Mutating a minibinder against a DUF4124 domain-containing protein

Target, from a Gammaproteobacteria bacterium: MFPAKYLSYLLLILVLSMTSNVYAEFYRWVDNTGTIHYSDSLPPAESQKKQELLNDTGRVVKTIPAPKTVGEIEEVQRLAKLEKLKKQKTEKAEHRDRVLLAMYLTVEDIELVRDERIETVESAIRITMIRKNRFTNKLDELNSSEQRLKANGNNTPSWLTKSRKHYKEQLANVDDILAIKEKEKLVIKKRFAGDINRYLELKDPELAAE

Starting binder: GSTEVSDFPPIEAFKAFMDFMAERALAAYRSGKQSAEEVREYYQFMIDYAAEYVEPEDARDIREIIERYLAQV

The site is mostly helical. Target residues Ala102, Met103, Tyr104 and Leu105 form a largely nonpolar patch, flanked by His95, Arg98, Asp109 and Leu112. The binder has 73 residues, so higher numbers always belong to the target. All structures and binding changes here are computed, not measured.

1. Q: Binder loop residue Gln34 rests against target Leu105. Is Gln34His predicted to bind more or less tightly than the start? A: It is predicted to bind far less tightly. No reliable pose emerges, so contacts cannot explain the loss.

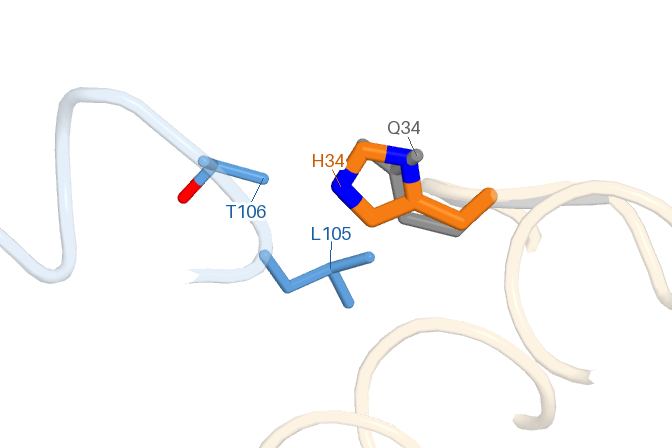
Gln34His overlaid on the earlier pose near Leu105 and Thr106, with the old side chain gray, the new one orange and target residues blue. Each close-up shows one of several predicted models, with close polar atoms joined by dashes; the text counts only contacts that most of the models share.

2. Q: Arg24 in helix 1 pairs with target Asp109 and touches Leu112; Glu52 in helix 2 pairs with Arg98. Does Arg24Val + Glu52Arg improve complementarity? A: No, predicted binding worsens greatly, and placement becomes uncertain. Removing both salt bridges is a plausible cause.

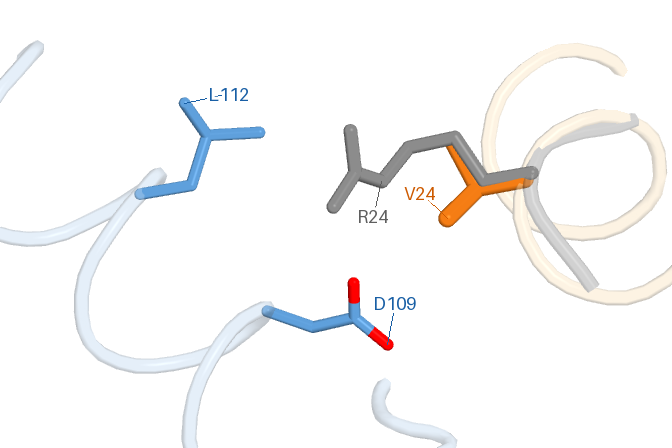
Arg24Val overlaid on the earlier pose, beside target Asp109 and Leu112.

3. Q: Phe14 contacts target Met103, Gln34 meets Leu105, and Asp48 grazes Arg98, the partner of Glu52. What's the verdict on Phe14Tyr + Gln34Glu + Asp48Glu + Glu52Met? A: Unfavourable, with much weaker predicted binding and no dependable pose. Losing Glu52's charge may contribute.

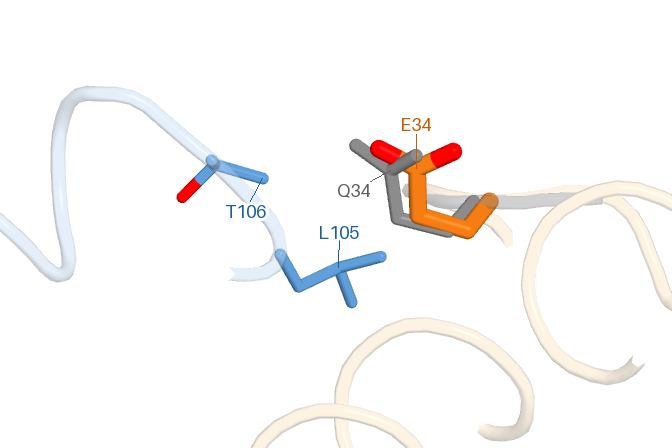
Gln34Glu overlaid on the earlier pose, beside target Leu105 and Thr106.

4. Q: Thr3, in the N-terminal loop, has no steady target contact. Does Thr3Leu gain or lose modelled affinity? A: It gains predicted affinity and becomes the running best. The pose shifts: Leu3 nestles against target Met103 and Val113, its backbone hydrogen-bonding to Tyr104, while Gly1 and Ser2 bond to Arg117 and Asp195 respectively. The larger nonpolar side chain probably anchors the loop, outweighing some lost helix 1 contacts.

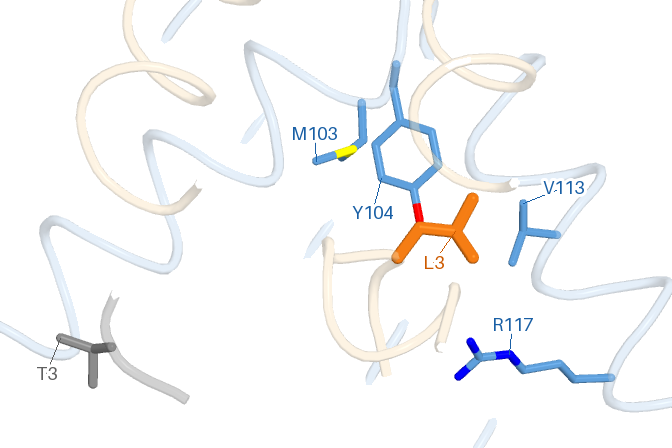
Thr3Leu with target Met103, Tyr104, Val113 and Arg117, the old binder overlaid on the new pose.

5. Q: Gly1 and Ser2 hold those hydrogen bonds, while Phe17 and Ala25 in helix 1 touch target Met103 and Leu105. What would one anticipate from Gly1Asp + Ser2Tyr + Phe17Val + Ala25Phe? A: Predicted binding is far weaker, with no trustworthy pose. The new rings may crowd the interface, though no mutation is isolated.

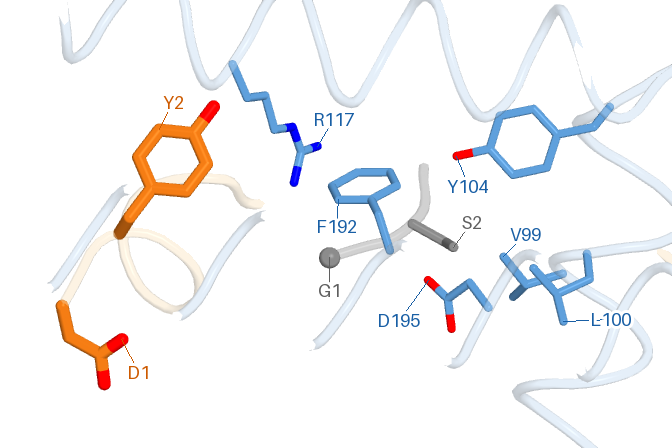
Gly1Asp + Ser2Tyr overlaid on the earlier pose, near target Tyr104, Arg117, Phe192 and Asp195.

6. Q: Leu3 lies against target Met103 and Val113. Does Leu3Gly improve the fit? A: No, modelled binding worsens. The pose shifts, the N-terminal contacts disappear and the earlier helix 1 contacts return. This supports leucine's role as an anchor at this stage.

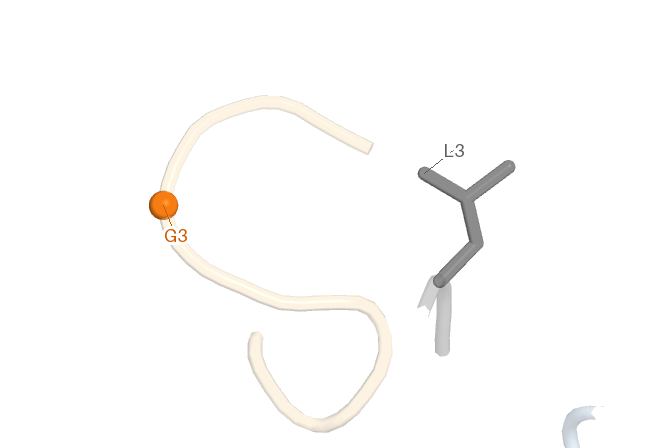
Leu3Gly, the old binder overlaid on the new pose, with no target residue close enough to draw.

7. Q: Gln34 now skims target Thr106; Tyr42 in helix 2 hydrogen-bonds to Ala102's backbone and contacts Ala102, Tyr104 and Leu105. What's the verdict on Gln34Val + Tyr42His? A: Favourable: predicted binding improves, giving a new running best. Val34 meets Leu105, while His42 keeps tyrosine's packing partners and bonds to Leu101's backbone instead. Nonpolar valine plausibly suits Leu105, but either mutation could be responsible.

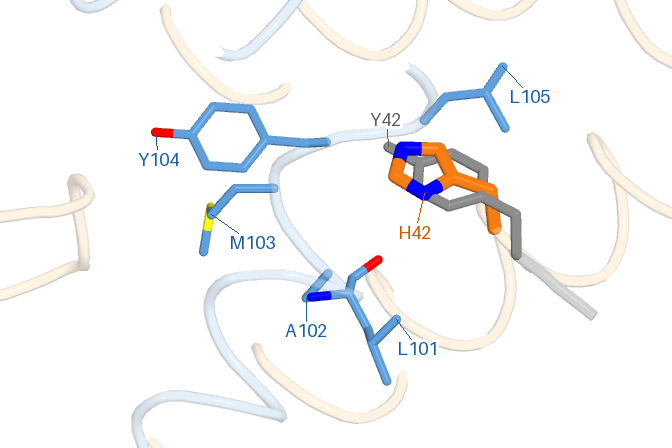
Tyr42His with target residues Leu101 through Leu105.

8. Q: Phe14 contacts target Met103, Ala28 grazes Leu105, Phe45 covers Leu101 and Ala102, and Glu57 in helix 3 has no steady partner. Does Phe14Leu + Ala28Thr + Phe45Ile + Glu57Asp gain or lose predicted affinity? A: It gains computed affinity, and all four mutations carry forward. Thr28 presses on Leu105, Ile45 keeps Ala102, Leu14 only brushes Met103 and Asp57 stays free. Elsewhere, Met21 reaches Met103 and Tyr49 hydrogen-bonds to His95. Trimming two rings may let the helices settle better.

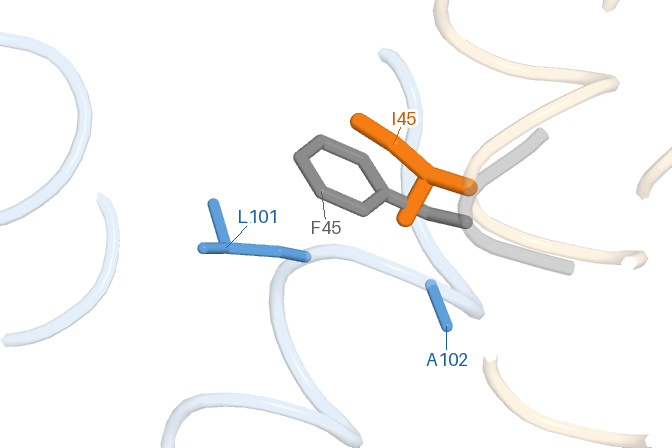
Phe45Ile with target Leu101 and Ala102.

9. Q: Leu3 now only brushes the target, as does Val39. Met21 contacts target Met103 and Tyr104, and Tyr49 lies along the helix from His95 to Met103. What would one anticipate from Leu3Glu + Met21Val + Val39Trp + Tyr49Leu? A: The variant is expected to bind much more weakly, and placement is unreliable. Shortening Met21 and Tyr49 may strip away central packing.

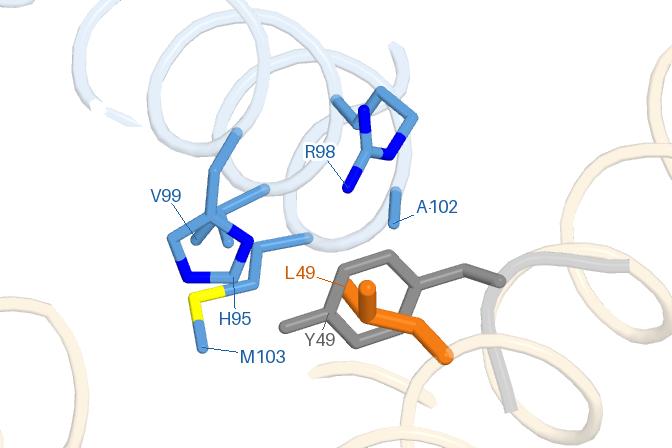
Tyr49Leu with target His95, Arg98, Val99, Ala102 and Met103.

10. Q: Ser2 hydrogen-bonds to target Arg96 and Asp195, Met21 sits on Met103 and Tyr104, and Leu3 and Glu38 make glancing contacts. Does Ser2Asp + Leu3Ala + Met21Glu + Glu38Asp improve complementarity? A: No, predicted binding worsens sharply. In a shifted pose, Asp2 and Ala3 disengage, and Glu21 touches Met103 but lies near Asp109. Charge repulsion and lost hydrogen bonds probably contribute.

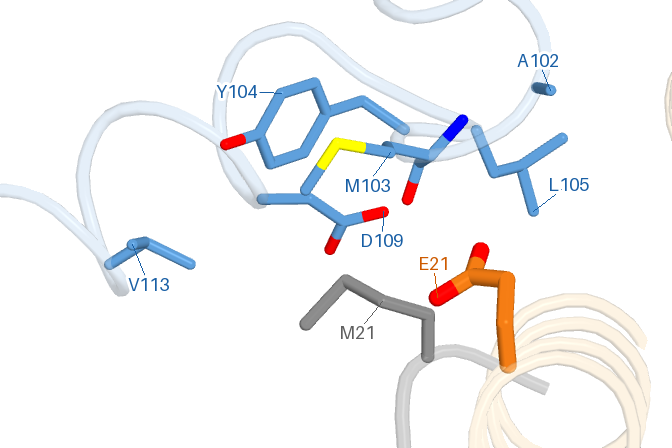
Met21Glu with target residues including Met103, Tyr104 and Asp109.

11. Q: Arg24 pairs with target Asp109, Tyr53 contacts His95 and Arg98, and Glu4 and Glu38 skim Arg96 and Leu105. What's the verdict on Glu4Phe + Arg24Phe + Glu38Ser + Tyr53Met? A: Unfavourable, with weaker modelled binding. Phe24 touches Asp109 and Leu112 but cannot form a salt bridge, Met53 keeps only His95, and Tyr49 loses its hydrogen bond. Packing apparently fails to replace these polar interactions.

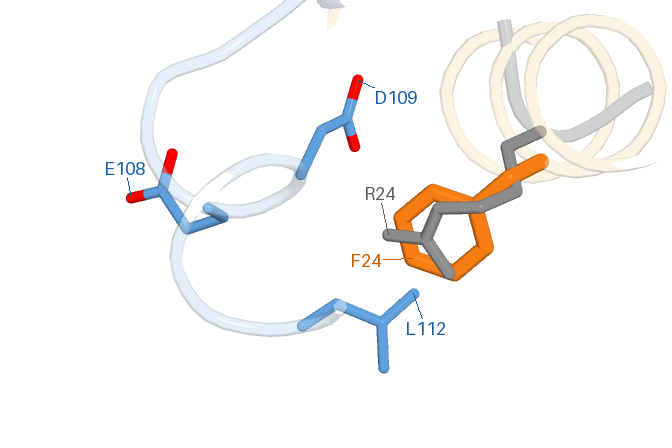
Arg24Phe with target Glu108, Asp109 and Leu112.

12. Q: Ser2 bonds to target Arg96 and Asp195, Val5 touches His95, Lys33 grazes Glu108 and Ile45 meets Ala102. Does Ser2Phe + Val5Asn + Lys33His + Ile45Asn gain or lose computed affinity? A: Neither; predicted affinity is about the same, and the running best stays. Phe2 leans on Arg117 and bonds to it through the backbone, while Asn5 hydrogen-bonds to Arg191. These contacts may offset those lost.

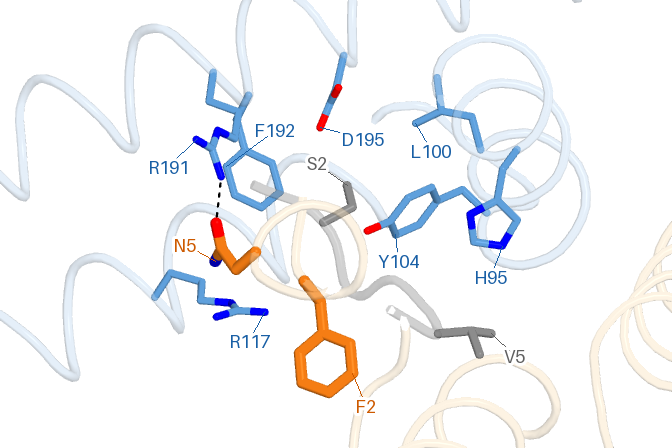
Ser2Phe + Val5Asn with target residues including His95, Arg117, Arg191 and Asp195.

13. Q: Ser2 holds its hydrogen bonds, Met21 and His42 share target Tyr104, and Val39 skims Leu105. Is Ser2Trp + Met21Lys + Val39Trp + His42Ile expected to bind more or less tightly than the running best? A: It is predicted to bind far less tightly, without a dependable pose. Charge in the nonpolar patch or tryptophan's bulk could be responsible.

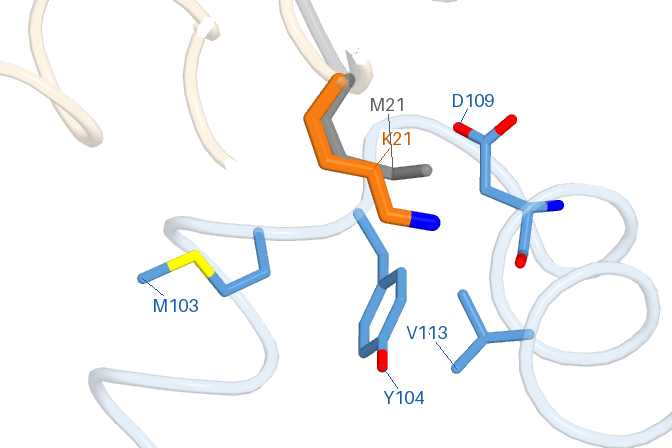
Met21Lys overlaid on the earlier pose, near target Met103, Tyr104, Asp109 and Val113.

14. Q: Leu3 touches the target lightly, while Tyr49 bonds to His95 and lines its helix. Does Leu3Ile + Tyr49Arg improve the fit? A: No, computed binding worsens. Ile3 reaches target Met103, but Met18 and Met21 lose it. Arg49 covers less of the helix and sits near Arg98, which probably repels it.

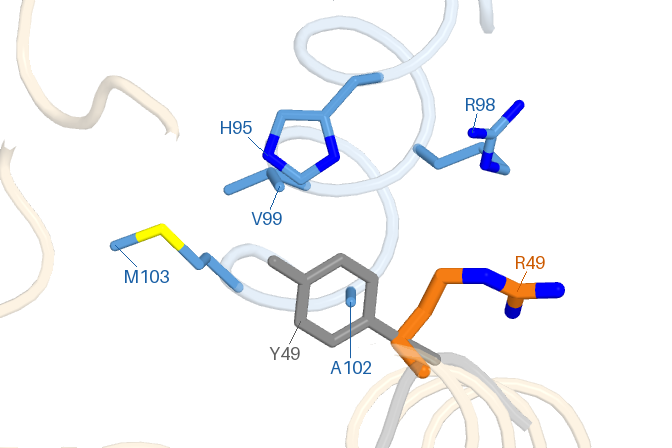
Tyr49Arg with target His95, Arg98, Val99, Ala102 and Met103.

15. Q: Loop residue Val5 touches target His95. What's the verdict on Val5Ile? A: Neutral. Predicted binding is about unchanged, and the running best stays. Ile5 has no steady contact, suggesting this packing matters little.

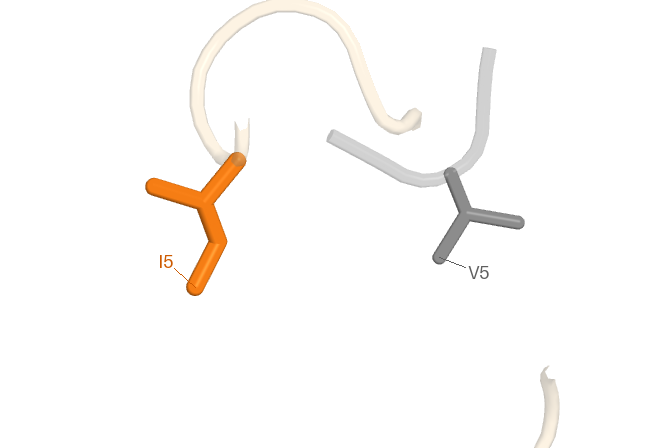
Val5Ile, the old binder overlaid on the new pose, with no target residue close enough to draw.

The overall best comes from step 8 and is predicted to bind far better than the start, with a confidently modelled interface. It carries Thr3Leu + Phe14Leu + Ala28Thr + Gln34Val + Tyr42His + Phe45Ile + Glu57Asp.

Final binder: GSLEVSDFPPIEALKAFMDFMAERALATYRSGKVSAEEVREHYQIMIDYAAEYVEPDDARDIREIIERYLAQV

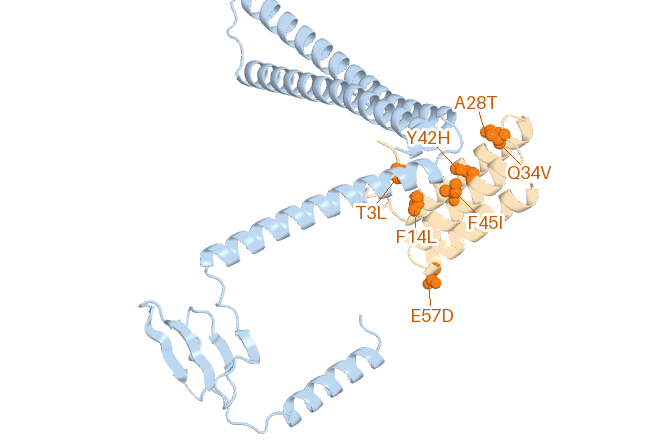
The final complex, target pale blue and binder pale orange, with mutated side chains as orange spheres.

The predictions favour largely nonpolar cover for the target's central patch: binder Phe17, Met18 and Met21 on Met103, Phe20 on Leu112, and compact Thr28 and Val34 with the His42 ring around Leu105. At the edges, they favour positive Arg24 opposite Asp109, negative Glu52 opposite Arg98, and aromatic Tyr49 and Tyr53 beside His95. Leucine at position 3 helps when introduced, although its contacts later fade, while positions 2 and 5 tolerate some change. They disfavour histidine at 34 and, on evidence from combined mutations only, charged or shorter side chains at 21 and 49, tryptophan at 39, and loss of the salt bridges.